# Mutating a minibinder against MmcQ

Our target is the MmcQ protein of Pediococcus acidilactici.

Target sequence: MAGEFAGKVRETYVALLKSIADQCFTFDNHAHVGQKWIVPANPKYFDVDQAFRENSTIIWKQTSNIKVNDLVYLYVTSPISAIRYKCLAVEVNIPQNYRDANIKMNKAMRIHLIRQYDKTQFALPVLKQYGVTTVRGPRHMPEQLAHYMQVRENDDDE

Starting binder sequence: QSSLSSDDLETLAVILYRVSQDPKIFKKFVKKLKENGFDNFVKTLEEFSKNGKKFTADDVEELFDEALQ

Structure prediction before any mutation:
Amino acid sequence: MAGEFAGKVRETYVALLKSIADQCFTFDNHAHVGQKWIVPANPKYFDVDQAFRENSTIIWKQTSNIKVNDLVYLYVTSPISAIRYKCLAVEVNIPQNYRDANIKMNKAMRIHLIRQYDKTQFALPVLKQYGVTTVRGPRHMPEQLAHYMQVRENDDDE
Amino acid sequence: QSSLSSDDLETLAVILYRVSQDPKIFKKFVKKLKENGFDNFVKTLEEFSKNGKKFTADDVEELFDEALQ
């Protein structure tokens, strides 16, 4: 009884929040999710796990035409070899002049953590079933993989 | 069990993060929510924003749980 009523109230709030957000943003600031990308993260060069423990919004190297409100799925490379983080691009095309022995960054994006995944859930064997055999640079997320991940995310939210 | 879908949680995380980053938009958003009678949600939203504003999907679920109890 209470849970069923609360569910209806939650659905009403969601619809209202989306409507009010549309009134508060310009056409250029979409409230809706854009394109979906898989972007590699090399743990040898940057500790993304620690970065997200300290702050849910971080700077990330941008080498493709990622736009504000696109989703960025971080694939943490070997030895993890799995998608570990679902992020929202909240700022893009940030000029950078950063270089060290391992990283060169001329352009950056700001990404905000939406969801963290267990390291075994979306590992490379699963990704290969959807045609993602390597992640050497940014690439589009295949729609069937995105759908599969969304279904599994919904199951986890129960 | 009627919980928010992952799509809804994700969408709301986007919305609330964006709203929280611009004080003018936040003020307008809060005003419109109050005009629609959602004062308890606004109270919880303002508390979350003041206390860290992280708005991951987990934060959004927590916000709804607290605001709608």

Every structure and every verdict on binding here is predicted by computation; none is measured.

## Round 1: S2I

S2I: a worse binder, by prediction. In the starting design, our first baseline, S2 sits in the binder's opening loop and touches target G7. With isoleucine there, the complex cannot be modelled reliably, and that small contact does little to explain why. We keep the baseline.

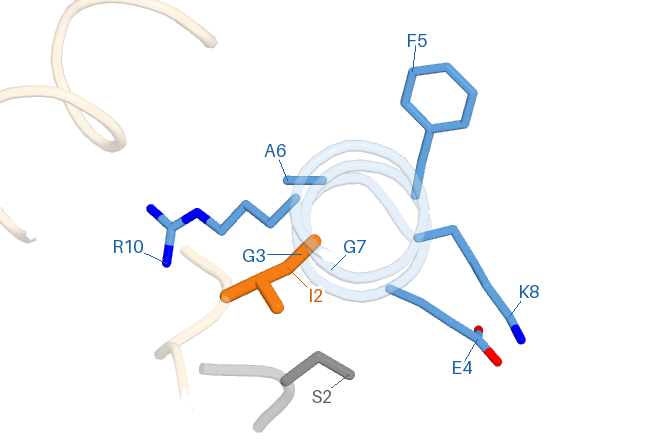
S2I overlaid on the earlier pose near target G7 and R10, with the old side chain gray, the new one orange and target residues blue. These views use one predicted model apiece and draw its polar contacts as dashes; the text goes by what most predictions agree on, which may be fewer bonds.

## Round 2: F29H

With F29H, the binder's predicted hold on the target loosens. F29, on the binder's second helix, lies against target I20, A21 and C24. The variant has no trustworthy pose, but we can infer that this greasy patch suits a phenyl ring better than polar histidine. Phenylalanine stays.

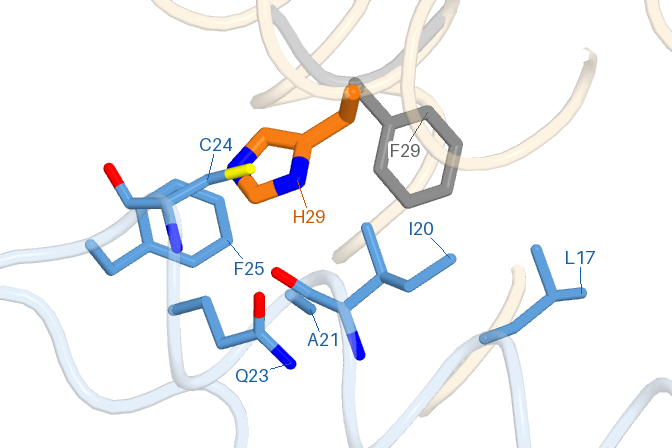
F29H overlaid on the earlier pose beside target I20, A21 and C24.

## Round 3: S6D, D7L, T56A, L68M

Introducing S6D, D7L, T56A and L68M lowers the predicted affinity. In the baseline, binder S6 hydrogen-bonds to target R115, Q150 and E153, and binder D7 to Q150. Binder T56 touches target L113, while binder L68 meets target V9, R10 and Y13. An acid beside E153 could be repelled, and leucine cannot replace D7's side-chain bonding. Without a dependable model or separate tests, though, we cannot assign blame. We discard the set.

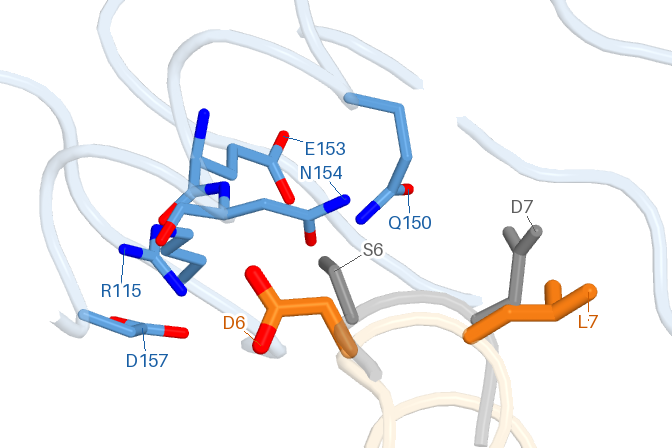
S6D and D7L with target R115, Q150, E153, N154 and D157.

## Round 4: V14I

V14I: a better binder, the prediction says. On the binder's first helix, valine rests against target L88. Isoleucine keeps that contact and also reaches target I114, so its extra carbon probably fills hydrophobic space along these strands. Elsewhere, binder D7 gains a backbone hydrogen bond to target N154, and binder I15 leaves target A21. This becomes our baseline.

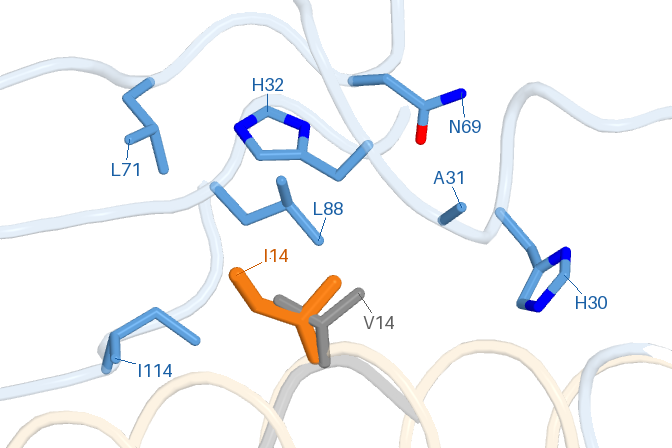
V14I beside target L88 and I114.

## Round 5: E10D

With E10D, the modelled hold tightens. Both acids, on the binder's first helix, form salt bridges with target K86 and R115, touch I114 and sit near the like-charged E153. Aspartate actually gives up a hydrogen bond to target Q150, while binder S6 trades one with target R115 for one with N154. The contacts offer no clear reason for the gain; perhaps the shorter side chain loses less freedom on pairing. We carry D10 forward.

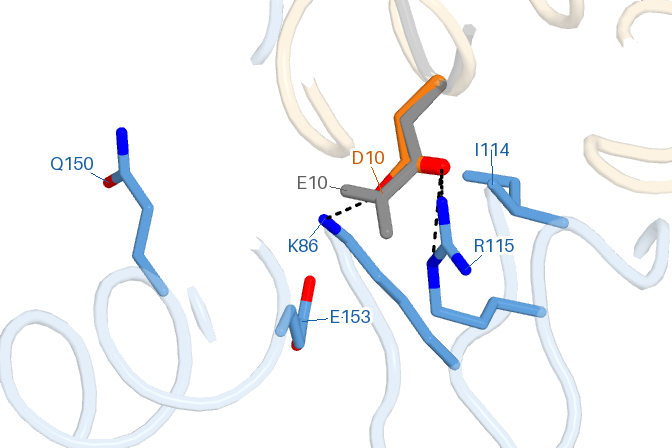
E10D among target K86, I114, R115, Q150 and E153.

## Round 6: A57I

Introducing A57I decreases the computed affinity. Binder A57, on the fourth helix, makes a backbone-to-backbone hydrogen bond with target I114. Isoleucine preserves it and adds packing against target I114 and R115. But binder F55 loses its backbone bond to target H112, and binder E61 comes close to another acid, target D157. The extra bulk seems to disturb the neighbors, so alanine stays.

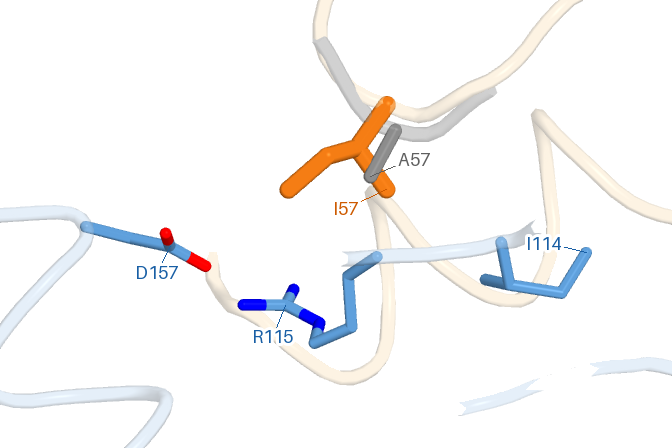
A57I next to target I114, R115 and D157.

## Round 7: R18K

R18K: essentially no change in predicted binding. Arginine, on the binder's first helix, lies against target F25 and H30 and hydrogen-bonds to N69. Lysine keeps F25 and N69, and swaps the H30 contact for a bond to the backbone of target N29. Either long, positive side chain appears to serve. The baseline keeps arginine.

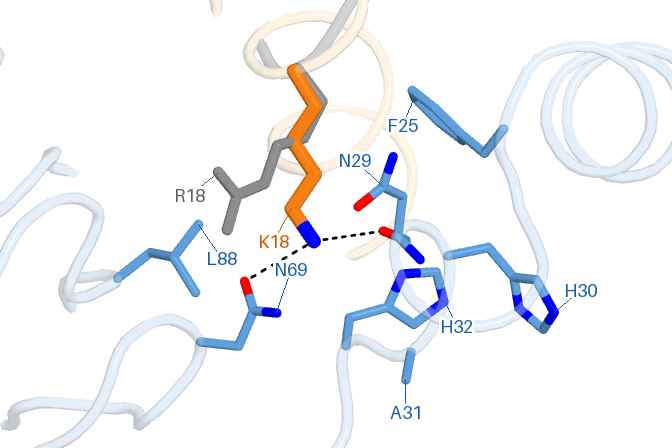
R18K with target F25, N29, H30 and N69.

## Round 8: D8W

With D8W, the hold is predicted to loosen. Binder D8, on the first helix, touches target V14, and tryptophan adds contact with target R10. Yet binder S6 loses a hydrogen bond to target N154, F55 loses its bond to target H112, and E61 approaches target D157. As in round 6, a larger side chain may be unsettling the fit elsewhere. We keep aspartate.

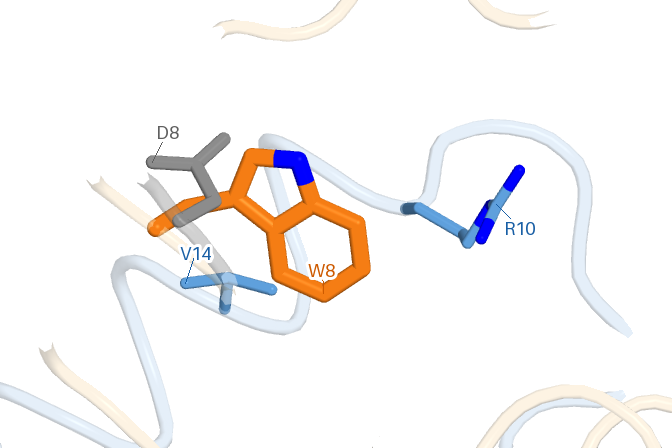
D8W beside target R10 and V14.

## Round 9: D10Y, R18I, F29I, N36I

Introducing D10Y, R18I, F29I and N36I sharply decreases the predicted affinity, and no credible pose emerges. Tyrosine cannot make binder D10's salt bridges to target K86 and R115, nor can isoleucine make R18's hydrogen bond to target N69. The other mutations reshape the side of the second helix that faces target I20. Any of these could matter, and none is kept.

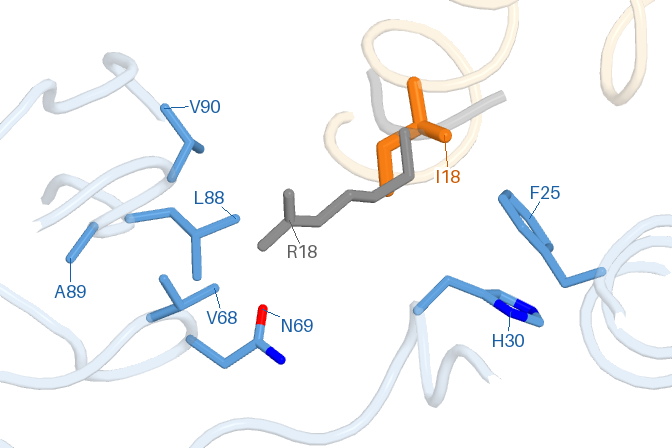
R18I overlaid on the earlier pose near target F25, H30 and N69.

## Round 10: K32R

K32R: about the same binding, as modelled. Lysine, on the binder's second helix, lies along target I20, Q23 and C24 and hydrogen-bonds to Q23. Arginine retains the I20 contact and the hydrogen bond, which may be all this position needs. The baseline stands.

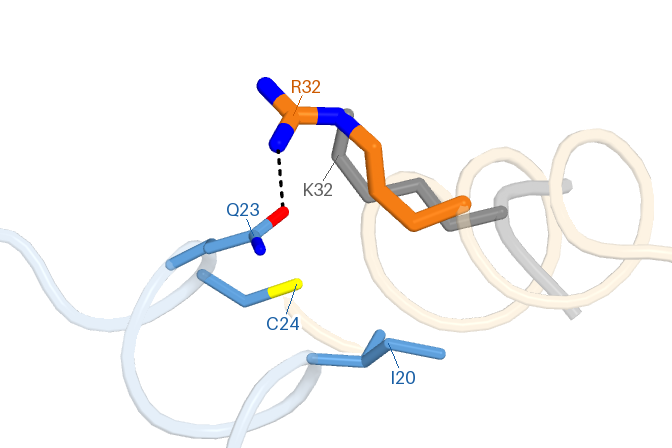
K32R with target I20, Q23 and C24.

## Round 11: S2I, T11E, F38M, L68F

With S2I, T11E, F38M and L68F, the predicted hold tightens. Binder S2 only grazes target R10, whereas I2 settles against V9, R10 and Y13. On the first helix, E11 adds a salt bridge to target K18, which threonine merely touches. In a binder loop, M38 keeps target L16 and adds Y13. On the last helix, F68 also meets Y13, where leucine has no lasting contact in the baseline.

So the gain plausibly comes from covering target Y13, pairing with K18, or both. Remember that S2I alone fares worse in round 1: either its setting matters or its companions outweigh it. The whole set enters the baseline.

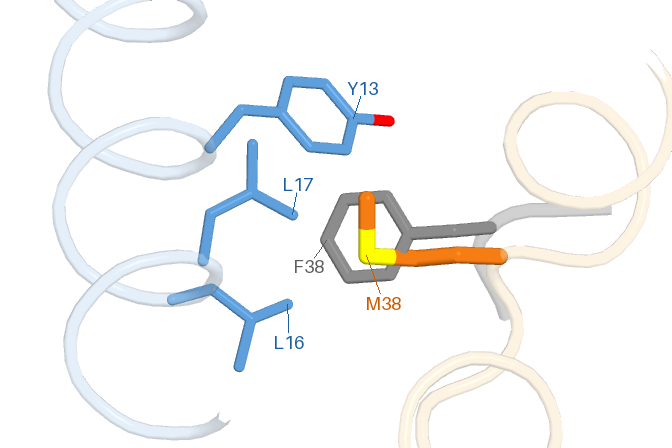
F38M beside target Y13, L16 and L17.

## Round 12: R18Y, I25M, K28R, F41A

Introducing R18Y, I25M, K28R and F41A greatly reduces the computed affinity. Binder Y18 keeps target F25 and N69 and gains L88, but loses H30. On the second helix, M25 adds target C24, and R28 moves the backbone hydrogen bond from target Q23 to C24. On the third, alanine gives up F41's contact with target L17. A hydrophobic gap there and the lost charge at binder position 18 are both suspects. The baseline stays.

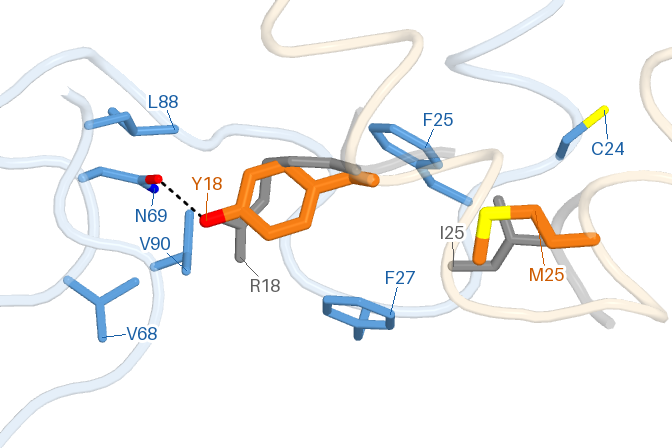
R18Y and I25M with target C24, F25, N69 and L88.

## Round 13: I14F, D22P, F41R, A57I

I14F, D22P, F41R and A57I: a far worse binder by prediction, with no reliable pose. Phenylalanine may overfill the space at target L88 and I114, and arginine brings a charge to the position that faces target L17. Proline stiffens a binder loop at a site with no stable target contact. A57I is already unfavorable alone, but we cannot apportion this loss. We keep none of them.

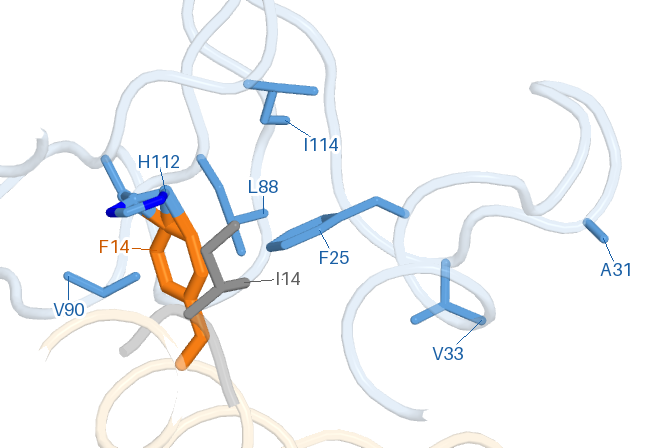
I14F among target V33, L88, V90 and I114.

## Round 14: Y17F, R18E, K54R, F68L

With Y17F, R18E, K54R and F68L, the modelled hold loosens greatly. Binder F17 loses tyrosine's contacts with target V90 and H112, and R54 loses lysine's backbone bond to H112. Binder E18 still touches target F25 but no longer bonds to H30 or N69, while L68 meets target V9 and Y13. The losses cluster on and near the target's strands, suggesting that this side of the interface slips. We return to the baseline.

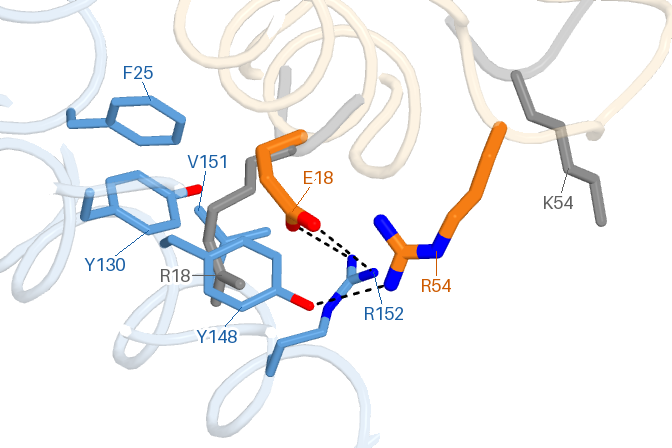
R18E and K54R, with the old binder overlaid on the new pose, and target F25, Y130, Y148, V151 and R152.

## Round 15: L4Y, D8F, R18F, F68W

Introducing L4Y, D8F, R18F and F68W cuts the predicted affinity steeply. Binder Y4 loses leucine's contact with target R10, and F8 forfeits aspartate's salt bridge to it. Binder F18 spreads over target F25, L88 and V90 but drops the bonds to H30 and N69. Binder W68 leaves target Y13 for V9 and R10. Apparently the added aromatic surface does not repay what is lost, and the set is dropped.

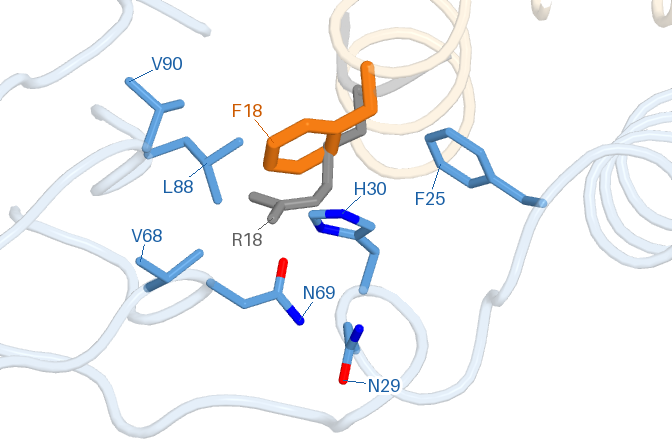
R18F with target F25, N69, L88 and V90.

## Round 16: R18K

R18K: again, no real change in predicted binding. On this newer baseline, lysine reproduces arginine's packing against target F25 and H30 and its hydrogen bonds to N69 and the H30 backbone. That match probably explains the tie, and arginine stays.

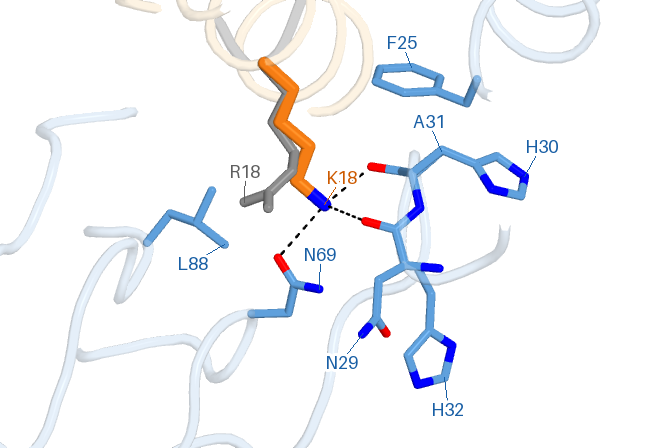
R18K beside target F25, H30 and N69.

## What the predictions favor

Our best design is the round 11 baseline, carrying S2I, E10D, T11E, V14I, F38M and L68F. Its interface is modelled with confidence, and it is predicted to bind far better than the start.

Final binder sequence: QISLSSDDLDELAIILYRVSQDPKIFKKFVKKLKENGMDNFVKTLEEFSKNGKKFTADDVEELFDEAFQ

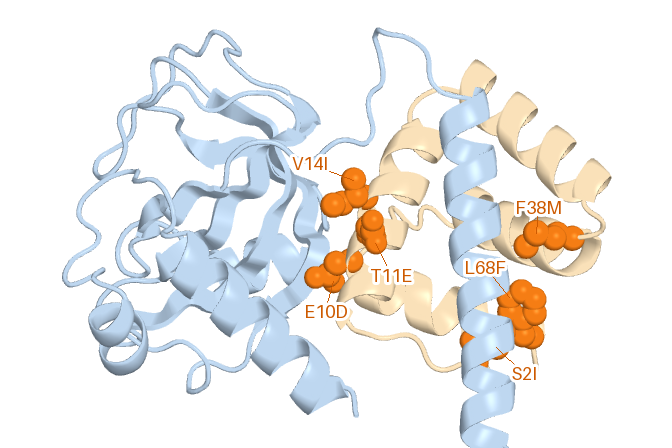
The final complex, with the target pale blue, the binder pale orange and side chains that differ from the start as orange spheres.

So what does MmcQ want? The predictions favor hydrophobic cover along its helix: binder F29 against target I20, A21 and C24, and binder F41 and F64 against L17. Binder I2, M38 and F68 surround target Y13, though their benefit appears only as a group with E11. On the target's strands, isoleucine at binder position 14 suits L88 and I114, while binder Y17 meets V90 and H112.

Around that, the models favor matched charges and hydrogen bonds: binder D10 facing target K86 and R115, D8 facing R10, E11 facing K18, and S6 and D7 bonding near target N154. Arginine and lysine do about equally well at binder positions 18 and 32. Every variant without a positive charge at 18 fares far worse, although always alongside other mutations.

The predictions argue against histidine at binder position 29, tryptophan at 8 and isoleucine at 57. The last two add contacts yet lose binder F55's backbone bond to target H112, so judge a mutation by what happens across the whole interface.